Binder mutations at the strand edge of an OmpA family protein

An exposed β-strand edge poses a chemical problem: its backbone amides and carbonyls need hydrogen-bond partners, while the charged and nonpolar side chains around it need compatible neighbors. The target here is an OmpA family protein from Trabulsiella odontotermitis, possibly a single domain, and the binder is a 93-residue minibinder. All structures are computed, and each reported effect rests on a model's assessment of the interface rather than on measurement.

Target sequence: NVSEIQLIGFTDAIGSRDANLRLSEARADTVRSLLIAQGIKPEMINNTMGQGVAQTAEGCGTRASQQDAGCNANSRRVDILVRGN

Starting binder: GKPKQLILEFKDVEGKAGTTLRVKLVFSDFKKLKEALGEIQKIKYKVAEKLFKLQVGKKKKIKTIVKFDKSLTKKEQKELKKVIKKTEKELKQ

The predicted pose of the binder on its target:
Amino acid sequence: NVSEIQLIGFTDAIGSRDANLRLSEARADTVRSLLIAQGIKPEMINNTMGQGVAQTAEGCGTRASQQDAGCNANSRRVDILVRGN
Amino acid sequence: GKPKQLILEFKDVEGKAGTTLRVKLVFSDFKKLKEALGEIQKIKYKVAEKLFKLQVGKKKKIKTIVKFDKSLTKKEQKELKKVIKKTEKELKQ
């Protein structure tokens, strides 16, 4: 059975630091709401947070014209950790 | 025993402005991981579909990438690949 779910949002490097923190939090919150809508009990979700710019975006371009670069695409994500016994 | 784990990534096939869902499953044994994979994959597909639709305005093909590590034997990896392919067929109809 599932004992823990953690949600962590991330962004690419495009945009300001503050905007990316808010966006990453909003992404994680959106996924949390969708999981609950699919029947996941809210108490199973131990943590929901945004961490802003992902480590995978380090050294990637910061201009909007570079948003399709692979490192930026890989950084726009929500990580879902599911643990169970 | 040591936990069994795997990572699933759901990506827009065209790989553009969407958001990736990256799910890491960590379970106490292989049987529990295998059982959880089928159920969690179905939920993840529904979540990814809604998330991608909201961000890009229309339904896109979703690519699933599976990443294994040393916690799983080659036989176990083959079994999980079968579960993933079966679930994908059922969801796409």

The binder's second strand pairs with the target from Arg76 to Gly84, and its first helix lies against the target helix bearing Val31, Leu34 and Leu35. Mutations always refer to the binder. Each variant is built on and compared with the reference, the best design so far.

1. Together, Lys16Asp, Ala17Asn, Phe27Gly and Ala36Leu seem to do little to predicted binding. Phe27 packs against target Val82, Arg83 and Gly84, whereas glycine only grazes Gly84. Leu36 reaches all three from the helix, along with target Val2, and may replace the missing ring. The starting design remains the reference.

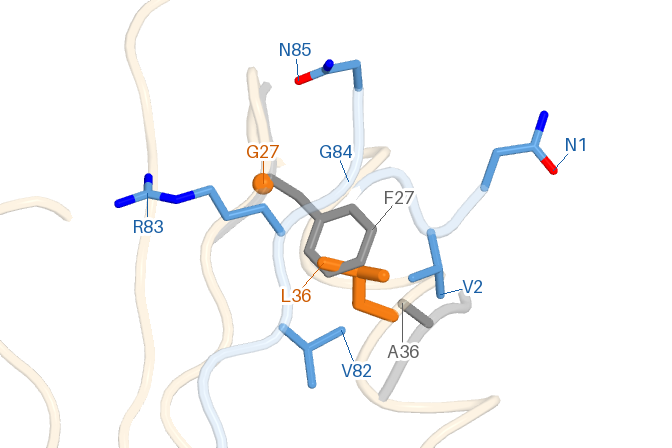
Phe27Gly and Ala36Leu near target Val2 and Val82 to Gly84, with old side chains gray, new ones orange and target residues blue. Only one of the repeated predictions is pictured each time, with dashes for its possible hydrogen bonds; the discussion ignores those that don't recur across predictions.

2. The Lys16Asp, Thr19Trp, Val26Phe, Ile40Tyr mutant looks like a draw in the prediction. Trp19 trades a hydrogen bond to target Arg27 for packing. Phe26 keeps its backbone pairing and adds target Arg83, while Tyr40 exchanges target Val82 for Val2 and Ile40. The aromatic surface brings no net gain.

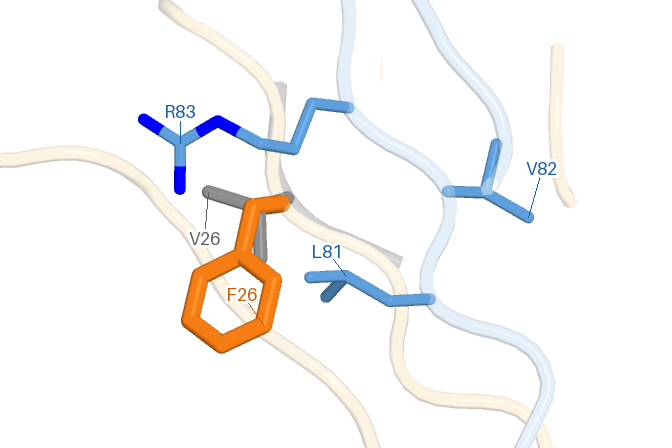
Val26Phe beside target Leu81, Val82 and Arg83.

3. With Ala17Pro, Arg22Glu and Phe27Val, the binder is predicted to bind far less strongly. Arg22 forms a salt bridge with target Asp79; glutamate instead sets one carboxylate beside another. Val27 also loses most of the ring's packing. Repulsion and lost burial plausibly outweigh Pro17's new contact with target Gln67.

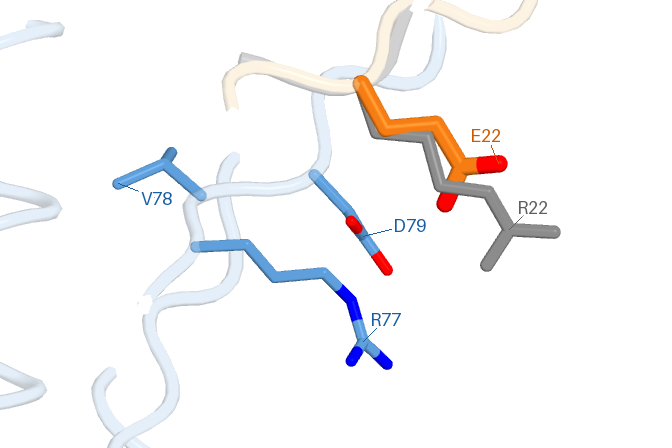
Arg22Glu beside target Arg77, Val78 and Asp79.

4. For Ala17Gln, Thr19Tyr, Arg22Tyr and Val47Trp, the computed verdict is neutral. Tyr22 gives up the salt bridge but still packs on target Asp79, and it removes a positive charge near target Arg77. Tyr19 packs among target arginines, and Trp47 meets the same two leucines as valine. The salt bridge appears dispensable in this combination.

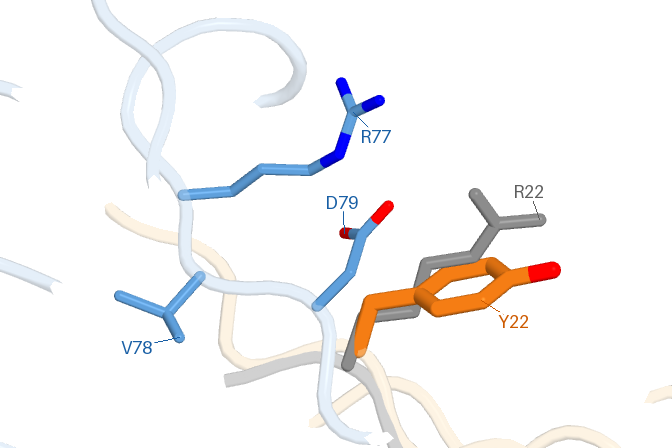
Arg22Tyr with target Arg77 to Asp79.

5. The Lys11Thr, Thr19Val, Val26Pro variant performs worse than the reference in the model. Proline has no amide hydrogen to donate, and position 26 loses its backbone bonds to target Val82 and Gly84. Neighboring Ser28 loses its pairing too, suggesting a frayed strand end. Side-chain hydrogen bonds from positions 11 and 19 to target Asn74 and Arg27 also disappear.

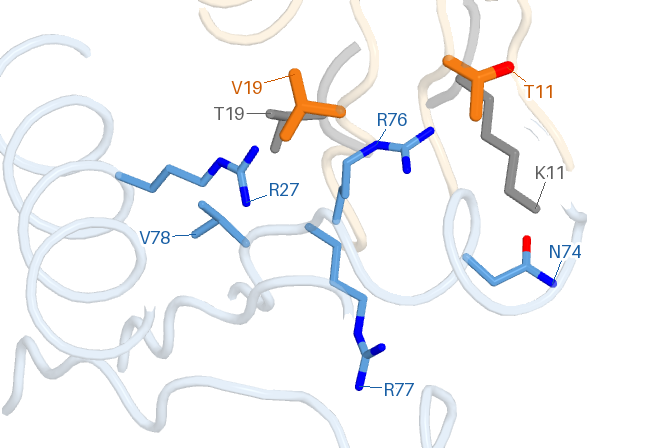
Thr19Val and Lys11Thr with target Arg27, Asn74, Arg76 and Arg77.

6. Gly18Pro, Thr20Gly, Lys24Glu and Thr64Ile together seem to hurt predicted binding severely. The model cannot place this binder reliably, so its contacts cannot be read. Glycine may loosen the strand where Thr20 pairs with target Arg76 and Val78, and Glu24 may be repelled by target Asp79, but neither explanation is isolated.

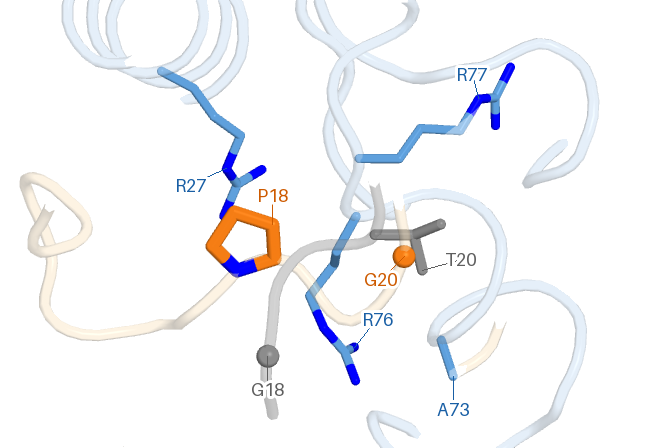
Thr20Gly and Gly18Pro with target Arg27, Ala73, Arg76 and Arg77.

7. The Gly18Pro, Leu25Phe, Ser28Pro, Lys70Asp mutant looks like a predicted improvement and becomes the reference. Pro18 keeps the backbone bond to target Arg76, Phe25 offers a larger surface to target Val82, and Pro28 packs on target Asn85 while losing the bond to Gly84. Both prolines occupy loops, where they may stiffen the approaches to the strand. Binder Leu21, Val26 and Lys44 gain packing; Asp70 makes no steady contact.

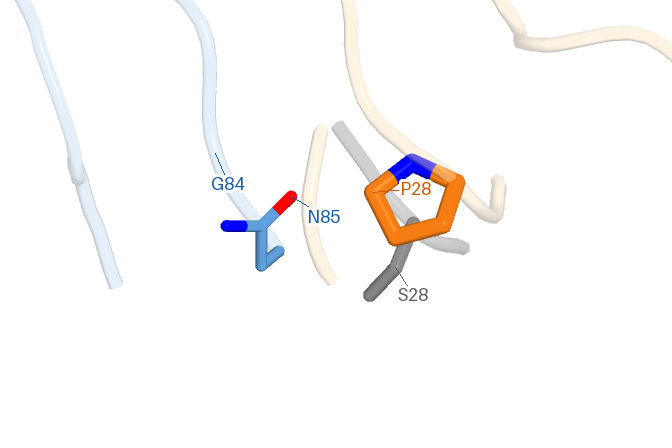
Ser28Pro beside target Gly84 and Asn85.

8. Edited by Lys24Leu, Lys44Met and Lys53Glu, the binder is expected to bind more strongly, and this variant becomes the reference. The contact partners stay the same: target Leu81 for the side chain at 24, and target Leu35 and Ile80 for 44. Uncharged side chains probably suit these nonpolar surfaces better, since lysine is costly to strip of water. Glu53 has no steady target contact.

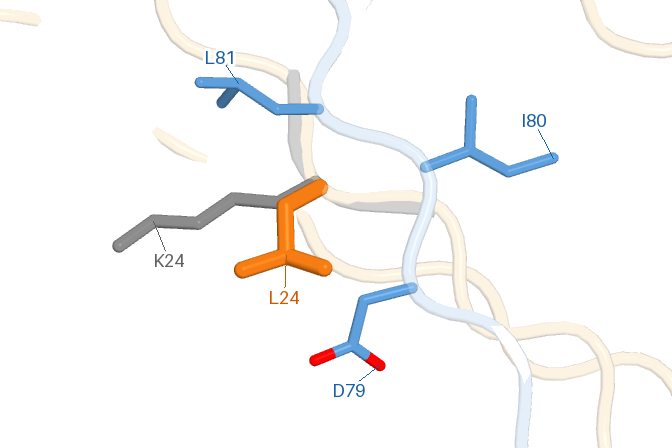
Lys24Leu with target Asp79, Ile80 and Leu81.

9. For Arg22Tyr, Pro28Leu, Ile40Leu and Met44Asn, the predicted effect on binding is neutral. Tyr22 again keeps the strand pairing without a salt bridge. The shorter, polar Asn44 largely withdraws from target Leu35 and Ile80, but Leu28 gains backbone bonds to target Gly84 and Asn85. These changes may offset each other.

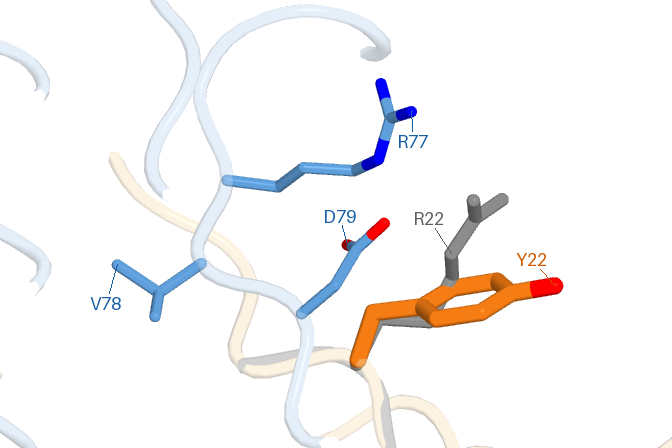
Arg22Tyr next to target Arg77, Val78 and Asp79.

10. The Lys32Ser, Ile40Val, Leu51Ile variant performs on par with the reference in the model. Ile51 settles against target Val31 and Leu34, which leucine only brushes, while binder Leu21 loses target Val31 and Val78. Ser32 shifts from target Asn85 to Asn1, and Val40 from target Val2 to Val82. Packing appears merely redistributed.

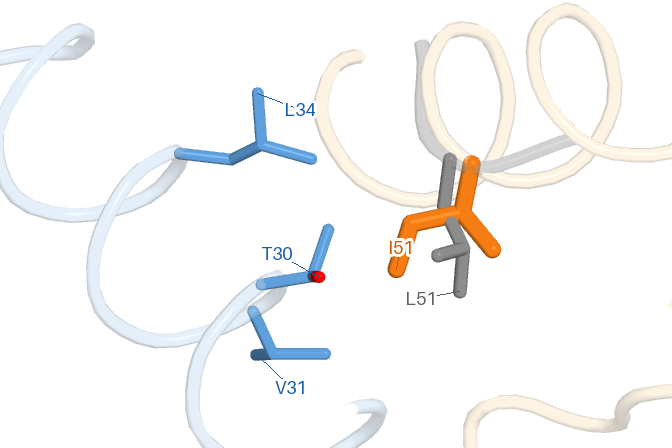
Leu51Ile facing target Thr30, Val31 and Leu34.

11. Lys11Tyr, Thr19Ile, Arg22Lys and Glu35Gln seem to leave predicted binding unchanged. Lys22 retains the positive charge and packing but forms no salt bridge with target Asp79. Ile19 replaces the hydrogen bond to target Arg27 with packing, and positions 11 and 35 remain peripheral. Neither lost polar contact appears essential.

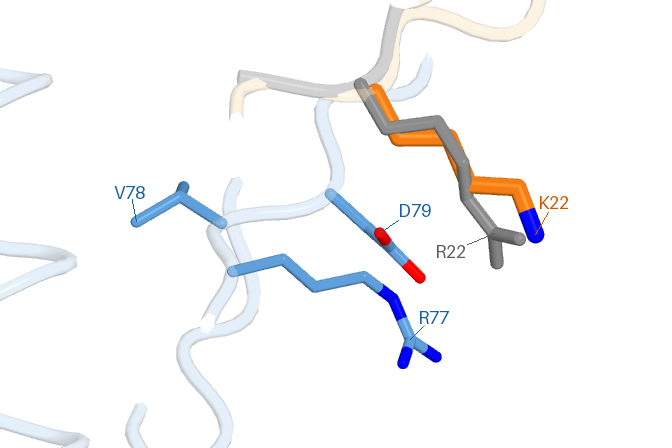
Arg22Lys beside target Arg77 to Asp79.

12. The Leu24Phe, Phe25Tyr, Glu39Gln, Ile40Tyr mutant looks about level with the reference in the prediction. Phe24 covers target Asp79 as well as Leu81, Tyr25 stays on target Val82, and Tyr40 adds target Ile40. These positions seem to accommodate rings without profiting from the extra bulk.

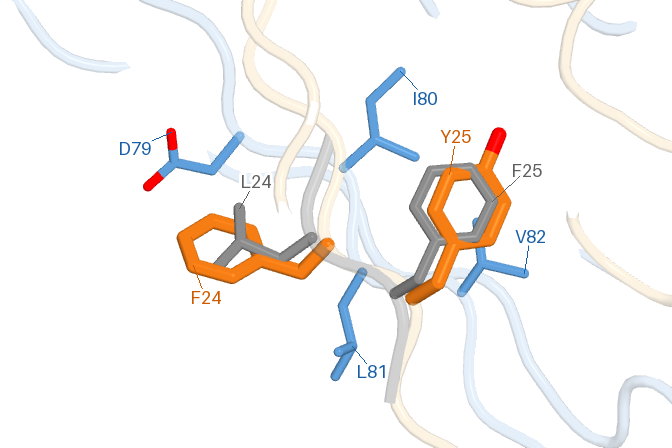
Leu24Phe and Phe25Tyr along target Asp79 to Val82.

13. With Leu24Arg, Phe27His, Ile43Val and Lys50Arg, the binder is predicted to bind about as strongly. Arg24 still packs on target Leu81, presumably through its aliphatic stem, so charge at 24 is not prohibitive. His27 leaves target Val2, Val82 and Arg83 but hydrogen-bonds to the backbone of target Asn85, perhaps in compensation. Val43 loses target Ile40, and Arg50 keeps target Leu34.

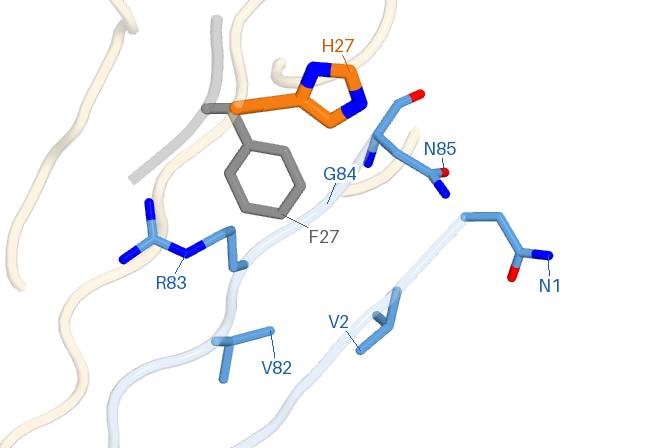
Phe27His near target Val2 and Val82 to Asn85.

14. For Leu21Ile, Phe27Pro, Glu39Asp and Leu51Arg, the computed verdict is destabilizing for binding. The β-branched Ile21 keeps target Ile80 but loses Val31 and Val78. Pro27 gives up nearly all of the ring's packing, and Arg51 brings a like charge close to target Arg27. Any of these could contribute.

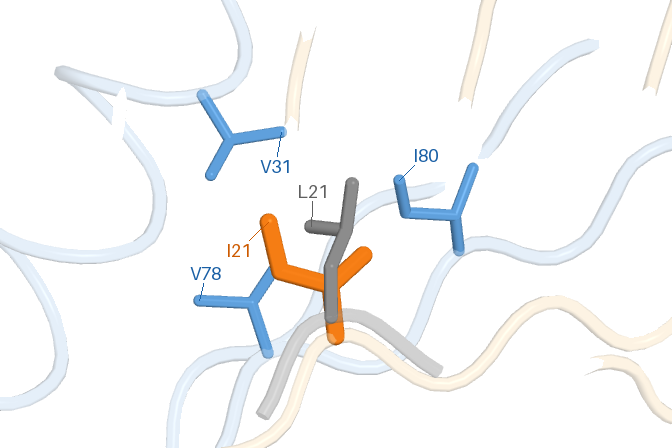
Leu21Ile with target Val31, Val78 and Ile80.

15. The Phe27Tyr, Met44Phe, Lys46Ala, Val47Tyr variant performs far worse than the reference in the model. Tyr27 retains only target Gly84, and Ala46 loses target Gln38. Phe44 moves off target Leu35 and Tyr47 off Leu34, each finding other partners. Two new rings on one helix face may crowd the interface, which would fit the loss of binder Pro18's distant bond to target Arg76.

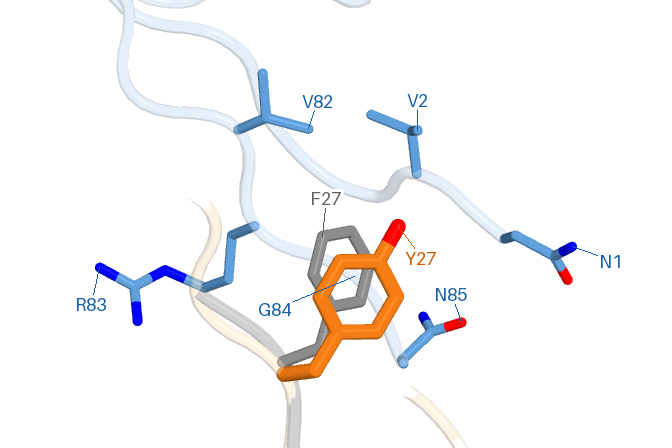
Phe27Tyr near target Val2 and Val82 to Asn85.

16. Leu24Lys, Phe25Leu, Pro28Ser and Met44Lys, all returns to starting residues, seem to hurt predicted binding. Lys44 makes no steady contact where methionine packs on target Leu35 and Ile80. Lys24 and Leu25 keep their partners, and Ser28 regains its bond to target Gly84. The four reference residues therefore appear useful as a group, though their shares are unresolved.

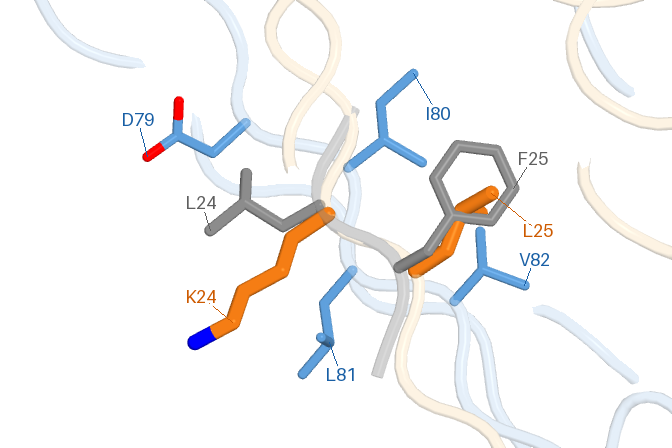
Leu24Lys and Phe25Leu along target Asp79 to Val82.

17. The Pro18Ala, Thr20Met, Leu21Trp, Lys46His mutant looks like a predicted step backward. Ala18 loses the backbone bond to target Arg76, the bulky Trp21 misses target Val78, and His46 only skims target Gln38. Met20 adds packing on target Asn74 and Arg77, apparently too little to compensate.

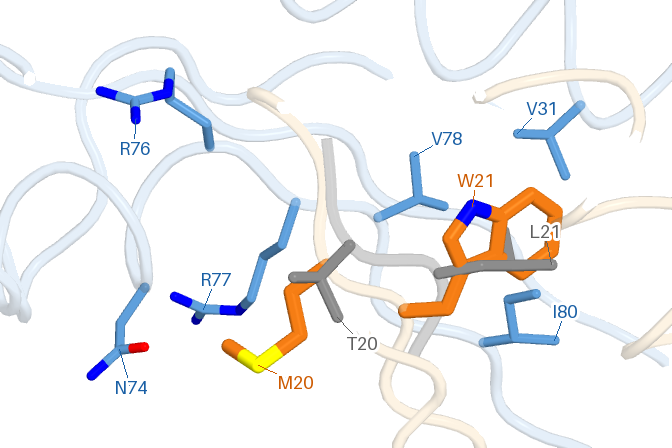
Thr20Met and Leu21Trp with target Val31, Asn74, Arg77, Val78 and Ile80.

The best design overall is variant 8, which carries Gly18Pro, Lys24Leu, Leu25Phe, Ser28Pro, Lys44Met, Lys53Glu and Lys70Asp. Its interface is modelled with confidence, and its predicted binding is far better than that of the starting design.

Final binder: GKPKQLILEFKDVEGKAPTTLRVLFVFPDFKKLKEALGEIQKIMYKVAEKLFELQVGKKKKIKTIVKFDDSLTKKEQKELKKVIKKTEKELKQ

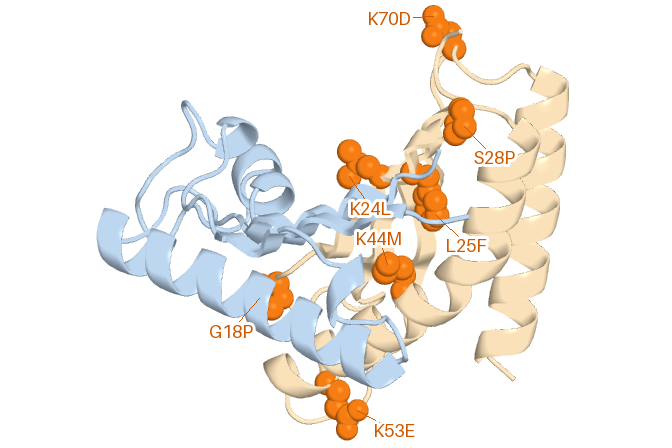
The final complex, with the target pale blue, the binder pale orange and side chains that differ from the start as orange spheres.

For this target, the predictions favor an unbroken strand, with binder positions 20, 22, 24 and 26 hydrogen-bonded to the target backbone from Arg76 to Gly84. Proline suits the flanking loop positions 18 and 28. Nonpolar side chains are favored along the strand: leucine at 21 against target Val31, Val78 and Ile80, leucine at 24 on Leu81, and phenylalanine at 25 and 27 around Val82. On the binder helix, methionine at 44 and valine at 47 cover target Leu34, Leu35 and Ile80. Position 22 accepts arginine, lysine or tyrosine, and position 19 tolerates varied side chains.

The predictions disfavor acid at 22 near target Asp79, proline or glycine in the paired stretch, and arginine at 51 near target Arg27. They also disfavor uncompensated loss of packing at 27, isoleucine or tryptophan at 21, and rings at both 44 and 47. Because every variant combines mutations, these preferences remain inferences about individual residues.